Mutations in a minibinder against a TNase-like domain-containing protein from Oscillatoriales

The target sequence, which may be one domain of the protein: MVLVPVKVHSIVDGDTIKIIHRKGVINSRCRWIDCPEKGTKWGEEAKKYLEDLIFSNKELFFIEEYGADKYGRLLADWFIGSRELNIQVEMIRQGLAWDLLPLVRYNLPKRGILLCCDILMAQYEAYQQNLGIWGDKDFVLPGVRRMF

The starting design, an 82-residue minibinder: MSYSKKNLKRLKKVAKSIYKANKKVINEYKKAGIDPDENARQVFKPMVVVQFKAMLKGLKKYGLDDILEEVLKNSKLAKKLL

Structure prediction before any mutation:
């Protein structure tokens, strides 16, 4: 897997963006996290945070590709400054996303395993600090069955 | 870059432990008459804690010290759980 710089065209929501790729403008989906729905309070907060993060660092956005999902979006890990900041971990750390880790299948490289660990750690810390969605008693997470 | 075959087996055991811990939480709620699909927030909060604890204990139990050290380096809260 190769980390490559790309230009971001626009932000769709907290876990989906449009990027300028060799075959034109395509959708990229952030791997192993889910964000609140677009149009909701926390969905708009997640989108705004992601916009600010990416466009404050526009020449420093990198991806590592993991193929297409079932909807044809480019599944990828997103980074600022090569591997200095993993965006999915940062979204989790702020309480603007939750994990969709594939905890039952593991032909993962060491970096993938460390990313799983980082996601769980960041989520625990965000939860303990009542950040974002974790501090909002009215926020409803999706059903648990989709995580298994 | 694959991790060594031995360490990949150990990591599969950690992942299975996390899955079992999450499943146990779901089953406890079902046993109490609480539908996990209708009460996702109640179920997800305990699972956040349980997932992280199962990961830490599994990394230690199965001897994945290099990964455990990376986790402890990056989280002061993780040190408190061990």
């Amino acid at each position: 897997m190769v980390l490559v710089p790309v230009k971001v065209h626009s932000i769709v929501d907290g876990d989906t963006i449009k990027i300028i790729h060799r075959k034109g403008v395509i959708n990229s989906r952030c791997r192993w996290i889910d964000c609140p729905e677009k149009g909701t309070k926390w969905g708009e907060e997640a989108k705004k945070y992601l916009e600010d993060l990416i466009f404050s660092n526009k020449e420093l956005f990198f991806i590592e590709e993991y193929g297409a999902d079932k909807y044809g979006r480019l599944l990828a890990d997103w980074f600022i400054g090569s591997r200095e900041l993993n965006i999915q971990v940062e979204m989790i750390r702020q309480g603007l996303a939750w994990d969709l880790l594939p905890l039952v299948r593991y032909n993962l490289p060491k970096r993938g395993i460390l990313l799983c660990c980082d996601i769980l750690m960041a989520q625990y810390e965000a939860y303990q600090q009542n950040l974002g969605i974790w501090g909002d008693k009215d926020f409803v997470l999706p059903g648990v069955r989709r995580m298994f | 870059m694959s991790y060594s075959k031995k360490n990949l087996k150990r990591l599969k055991k950690v992942a299975k432990s996390i899955y079992k811990a999450n499943k146990k939480v779901i089953n406890e709620y079902k046993k109490a008459g609480i539908d996990p699909d209708e009460n996702a927030r109640q179920v997800f909060k305990p699972m956040v804690v349980v997932q992280f604890k199962a990961m830490l204990k599994g990394l230690k139990k199965y001897g994945l010290d290099d990964i455990l050290e990376e986790v402890l380096k990056n989280s002061k809260l993780a040190k408190k759980l061990l």

The site on this TNase-like protein combined a helical face, running from Lys110 through Leu120 and Met121 to Tyr124 and Tyr127, with flanking stretches from Trp98 to Pro109 and from Ile133 to Phe148. Binder helix 2 lay across the middle, helix 1 reached Leu103, Ile113 and Phe148, and helices 3 and 4 followed the helical face. Throughout, residues numbered 98 or above are the target's, and lower numbers are the binder's.

All structures were modelled, and each verdict of stronger, weaker or unchanged binding came from computation rather than experiment. Every round mutated the best design so far, the template, which was replaced only after a predicted gain.

Round 1. Val43 to Ile, in helix 2, left predicted binding about the same. Both side chains rested against Val144, so the extra methylene apparently found nothing useful to fill. Nearby, Arg41 lost its hydrogen bond to the Asp136 backbone without evident cost.

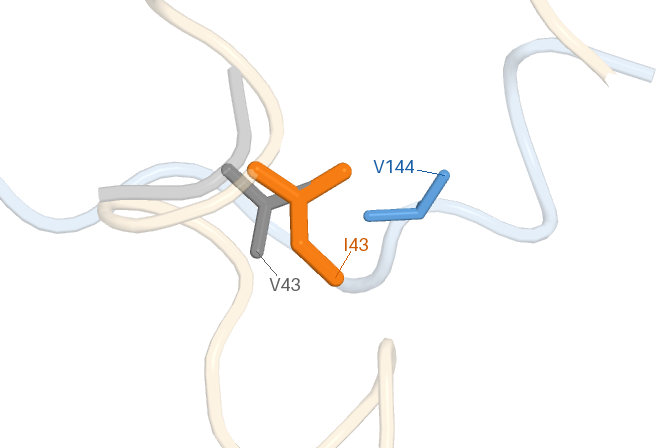
Val43 to Ile beside Val144, with the old side chain in gray, the new one in orange and target residues in blue. The close-ups each come from a single predicted structure, whose polar contacts are dashed; the description keeps to bonds found in a majority of the models.

Round 2. Lys45 to Tyr, also in helix 2, was expected to preserve affinity. The ring kept the lysine's contact with Tyr127 and reached Trp134, but Val43 came away from Val144, and the two changes may have cancelled.

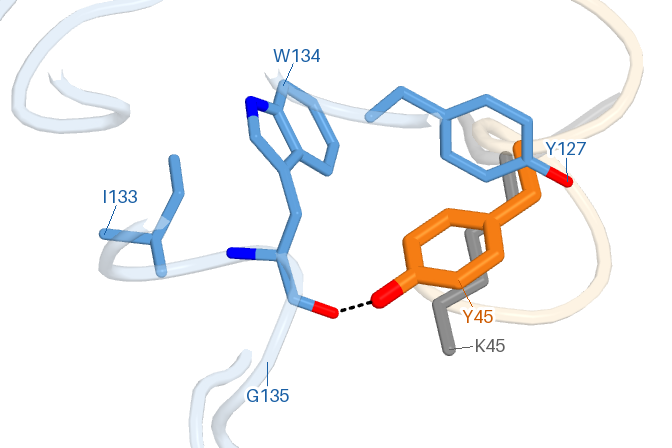
Lys45 to Tyr, with target Tyr127, Ile133 and Trp134.

Round 3. Leu59 to Pro, in helix 2, gave a large predicted loss. The leucine had made no consistent contact with the target, yet the variant could not be placed reliably. Proline lacks the amide hydrogen that a helix needs, so it probably distorted the binder's central helix.

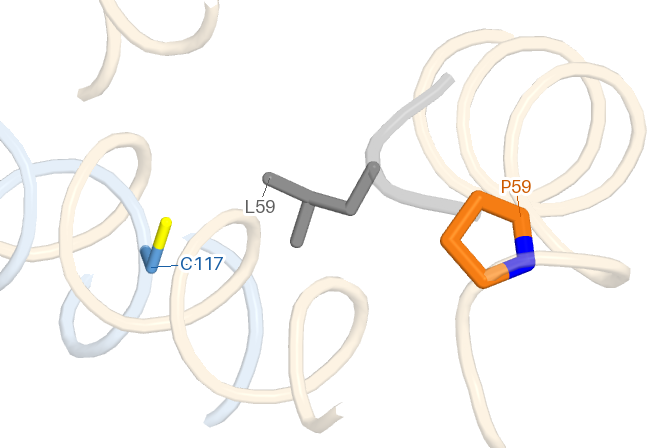
Leu59 to Pro near target Cys117, with the variant overlaid on the template's pose.

Round 4. Leu77 to Val, in helix 4, made little difference to predicted affinity. The shorter side chain held on to Tyr124 but no longer reached Glu125, while Ile67 picked up Ile113. Packing against the glutamate seemed dispensable.

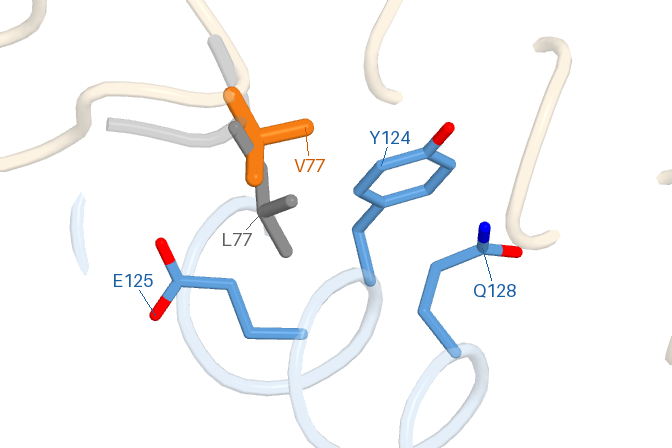
Leu77 to Val, with target Tyr124, Glu125 and Gln128.

Round 5. Leu11 to Tyr and Asn22 to Ile, both in helix 1, made a far poorer predicted binder. In the template, Leu11 lay against Ile113 and Asn22 against Phe148; the variant had no dependable binding mode. Crowding by the tyrosine or the loss of a polar group at position 22 could have been responsible, but the pair could not be separated.

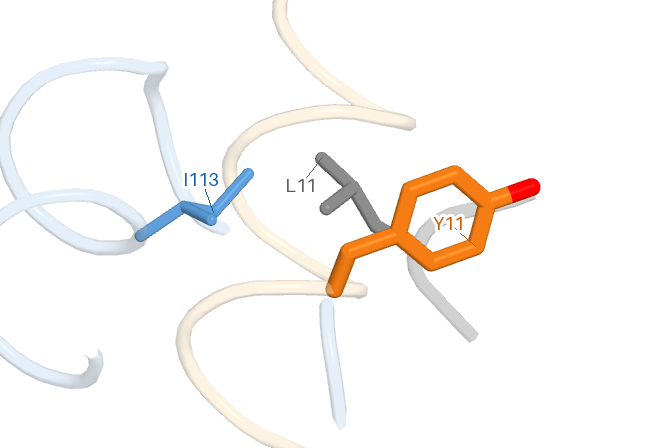
Leu11 to Tyr beside target Ile113, with the variant superimposed on the template's pose.

Round 6. Pro36 to Val, in the loop before helix 2, and Met55 to Tyr, within that helix, were together expected to reduce affinity. Val36 firmed up a marginal contact with Val144, and Lys12 and Lys16 reached Tyr106. However, Tyr55 touched only Cys117, whereas methionine had also covered Leu120. Val43 lost Val144, Val49 lost Tyr124, and the salt bridge from Asp66 to Lys110 broke. A rigid ring may have fitted less well than a flexible chain, though the altered loop could also have shifted the helix.

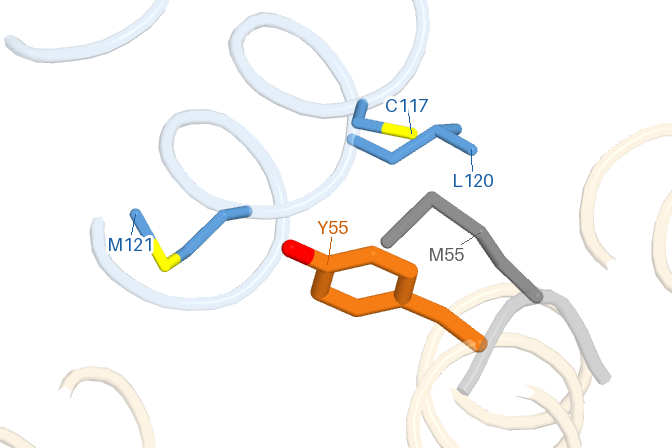
Met55 to Tyr, with target Cys117, Leu120 and Met121.

Round 7. Lys23 to Arg, in helix 1, was predicted to be neutral. The lysine only grazed Phe148 and the arginine found no lasting partner, as might be expected of a charge-preserving swap at the rim.

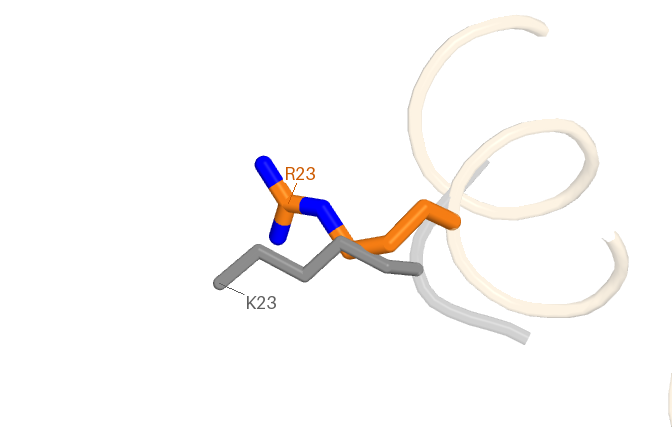
Lys23 to Arg, with no target residue near enough to show.

Round 8. With Val48 changed to Ser in helix 2, the design was predicted to bind more weakly. Valine had nestled among Gln123, Tyr127 and Trp134, and the serine variant's position on the target was uncertain. A small hydroxyl side chain would probably underfill this largely aromatic pocket and be costly to remove from water.

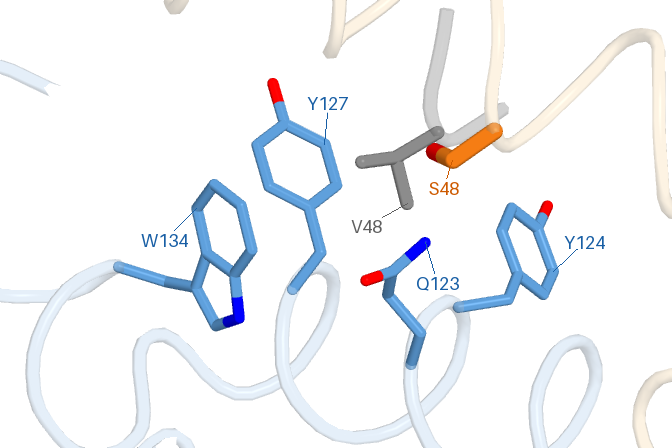
Val48 to Ser, with target Gln123, Tyr124, Tyr127 and Trp134.

Round 9. Lys12 to Arg, in helix 1, brought neither a predicted gain nor a loss. Both residues merely brushed Tyr106 and Asn107, so the guanidinium group appeared to add nothing there.

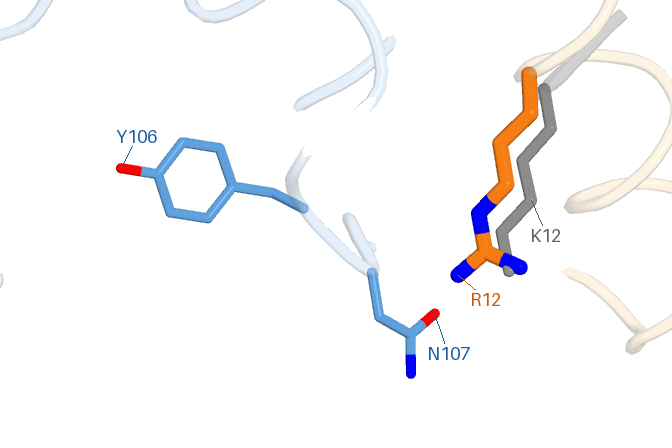
Lys12 to Arg, with target Tyr106 and Asn107.

Round 10. Asn22 to Arg, in helix 1, gave a predicted gain and entered the template. Where asparagine had leaned on Phe148, arginine formed a salt bridge with Asp99, donated a hydrogen bond to the Leu101 backbone and lay along Leu103. Its length and charge seemed to suit a loop offering both a greasy surface and oxygen acceptors. Ile18 also gained Leu120 and Tyr19 gained Leu103, although Asp66 lost its bridge to Lys110.

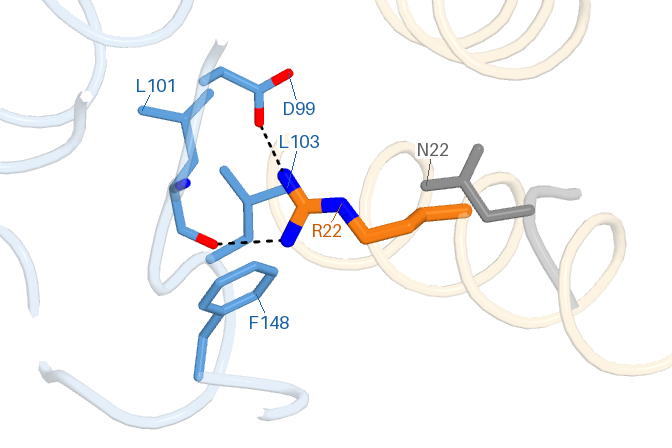
Asn22 to Arg, with target Asp99, Leu101, Leu103 and Phe148.

Round 11. Leu8 to Gln, early in helix 1, was expected to enhance affinity and was carried forward. Leucine had only skimmed Leu108, Pro109, Lys110 and Ile113, whereas glutamine hydrogen-bonded to the Leu108 backbone. Exposed loop backbone plausibly favored an amide over a loosely seated hydrocarbon. Asp66 regained Lys110 and Glu70 met Leu114, while Ile18 left Leu120.

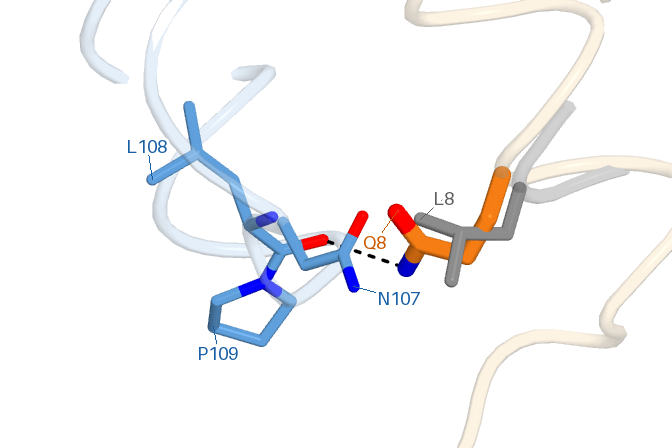
Leu8 to Gln near target Asn107, Leu108 and Pro109, with the old binder overlaid on the new pose.

Round 12. Met47 to Trp, in helix 2, yielded a comparable predicted binder, and the template stood. The methionine by now contacted Met147, and the indole did the same, while Asp37 lost Gly143. There seemed to be room for bulk but no reward for it.

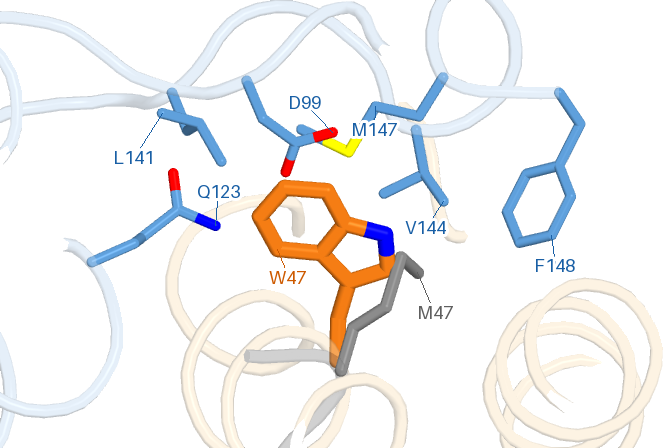
Met47 to Trp, with target residues including Val144, Met147 and Phe148.

Round 13. Ser75 to His, in the loop between helices 3 and 4, produced a predicted loss. Histidine kept both the packing against Met121 and the hydrogen bond to Glu125, and only a distant contact, from Asp37 to Arg145, disappeared. The local contacts did not explain the result.

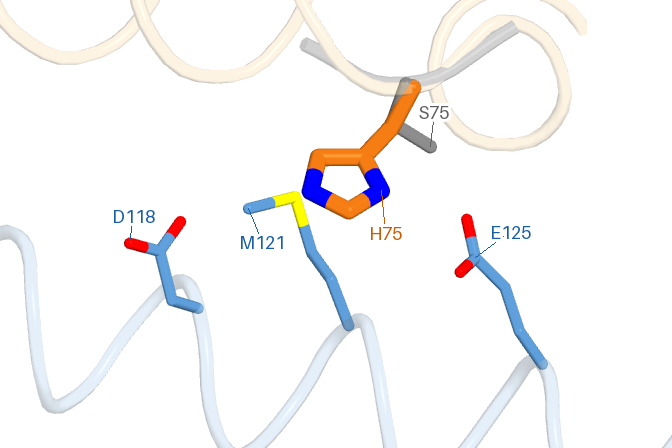
Ser75 to His, with target Asp118, Met121 and Glu125.

Round 14. Gln51 to Phe in helix 2, with Leu81 to Ile in helix 4, was predicted to bind far more weakly. Phe51 still touched Leu120 but could not make the glutamine's hydrogen bond to Asp99. Ile81 kept Tyr124, and Asp37 lost Arg145. Leaving a carboxylate beside a nonpolar ring was a likely cost, although neither mutation was tested alone.

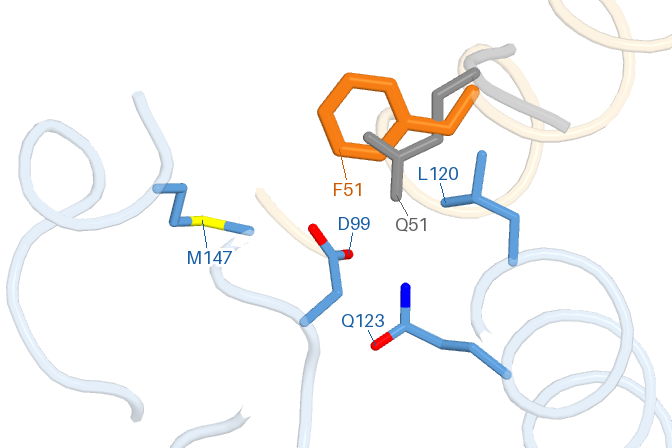
Gln51 to Phe, with target Asp99, Leu120, Gln123 and Met147.

Round 15. Val71 to Thr, in helix 3, left expected affinity essentially unchanged. Threonine retained Cys117 and added Met121, while Ala15 lost Leu103. Its valine-like shape probably let it stand in despite the hydroxyl.

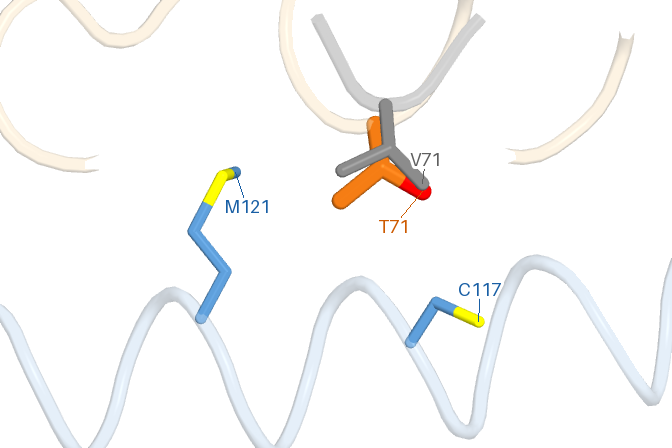
Val71 to Thr, with target Cys117 and Met121.

Round 16. Arg41 to Phe, in helix 2, brought a large predicted gain and joined the template. Arginine had hydrogen-bonded to the backbones of Ile133, Asp136 and Phe139 and rested on Lys137. The ring instead settled against Ile133, Trp134, Phe139 and Leu141, suggesting that covering this hydrophobic cluster was worth more than polar bonds made in competition with water. Elsewhere, Met47 moved from Met147 to Phe148, and Asp37 lost Gly143 and Val144.

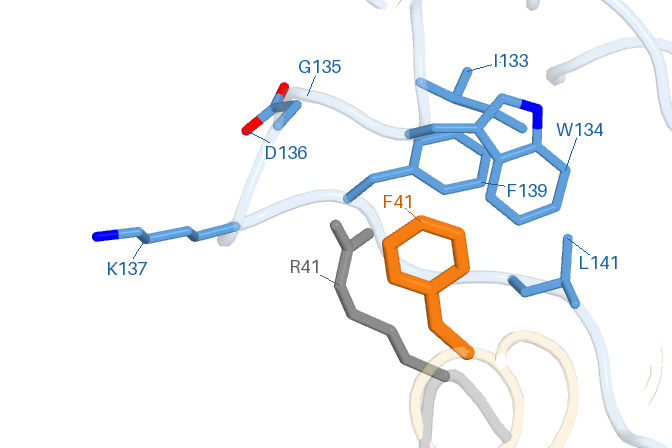
Arg41 to Phe, with target residues including Ile133, Trp134, Phe139 and Leu141.

Round 17. Tyr19 to Lys in helix 1 and Phe52 to Ala in helix 2 made a better predicted binder, and both were kept. Lys19 lay against Leu103, which the tyrosine by then scarcely reached. Ala52 retained Tyr124 but gave up Leu120 and Met121, while Met55, Leu56 and Ala78 all closed onto Met121. Removing the ring may have let its neighbors seat better, but the credit belonged to the pair.

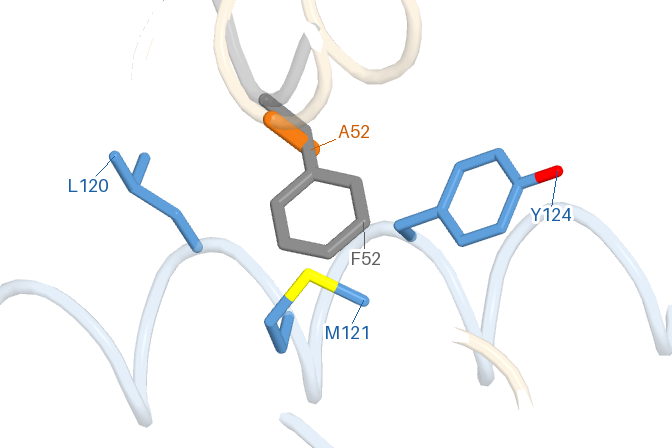
Phe52 to Ala, with target Leu120, Met121 and Tyr124.

Round 18. Gln8 to Lys in helix 1 and Phe41 to Arg in helix 2 were expected to reduce affinity sharply. Lys8 hydrogen-bonded to Asn107 but lacked the glutamine's bonds to the Asn107 and Leu108 backbone. Arg41 traded the hydrophobic cluster for the Asp136 backbone and Lys137. Given round 16, losing the ring probably explained much of the drop; the lysine's share was unknown.

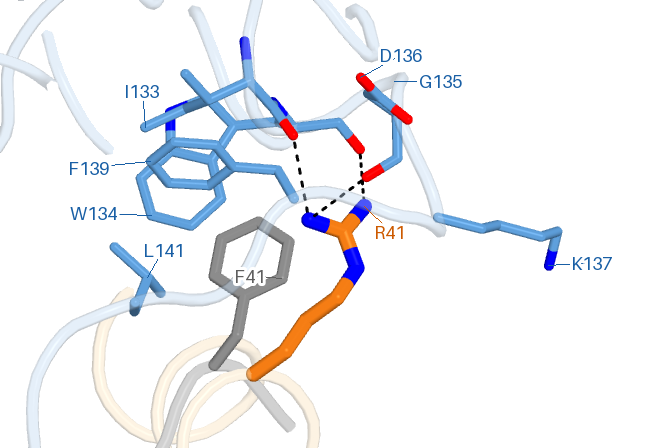
Phe41 to Arg, with target residues including Trp134, Asp136, Lys137 and Phe139.

Round 19. Leu81 to Ala, in helix 4, was predicted to bind about as tightly and was not adopted. Leucine had covered Met121 and Tyr124, whereas alanine hardly reached Tyr124. Leu77 took up contact with Met121 as Ser75 let go, perhaps compensating.

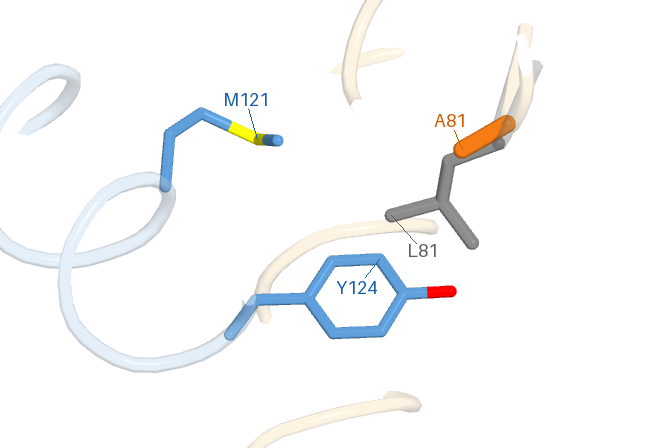
Leu81 to Ala, with target Met121 and Tyr124.

The best design was the template from round 17, carrying Leu8 to Gln, Tyr19 to Lys, Asn22 to Arg, Arg41 to Phe and Phe52 to Ala. It was a far better predicted binder than the start, with a confidently modelled interface.

Its sequence: MSYSKKNQKRLKKVAKSIKKARKKVINEYKKAGIDPDENAFQVFKPMVVVQAKAMLKGLKKYGLDDILEEVLKNSKLAKKLL

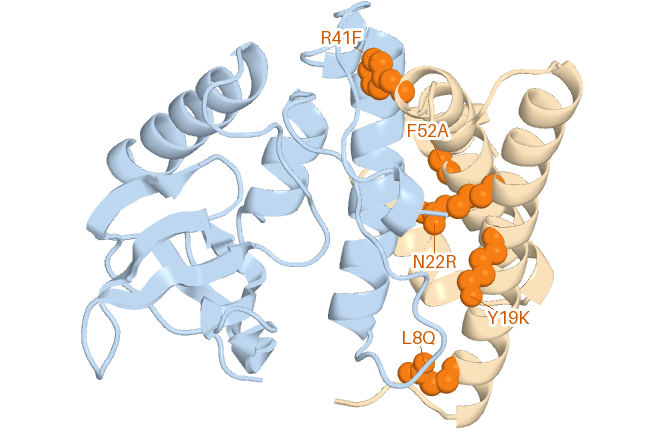
The final complex, with the target in pale blue, the binder in pale orange and side chains that differ from the start as orange spheres.

The predictions favored an unbroken helix 2 presenting hydrophobic side chains around the target's Trp134: an aromatic ring at position 41, valine at 48, and the broadly packed, though untested, Phe44. Near Met121 they favored flexible Met55 and a small residue at 52, though both positions were changed only in double mutants. Polar groups were favored where they had partners: Gln8 at the loop backbone around Leu108, probably Gln51 at Asp99, and Ser75 at Glu125. Position 22 suited a long, basic arginine lying along Leu103, although its polar contacts had moved from Asp99 and Leu101 to the Met147 backbone in the final model.

Conservative swaps at the rim and added bulk at 45 or 47 offered no predicted benefit. The models argued against proline within helix 2, arginine at 41, serine at 48 and histidine at 75, and, less certainly, against aromatic rings at 11, 51 and 55.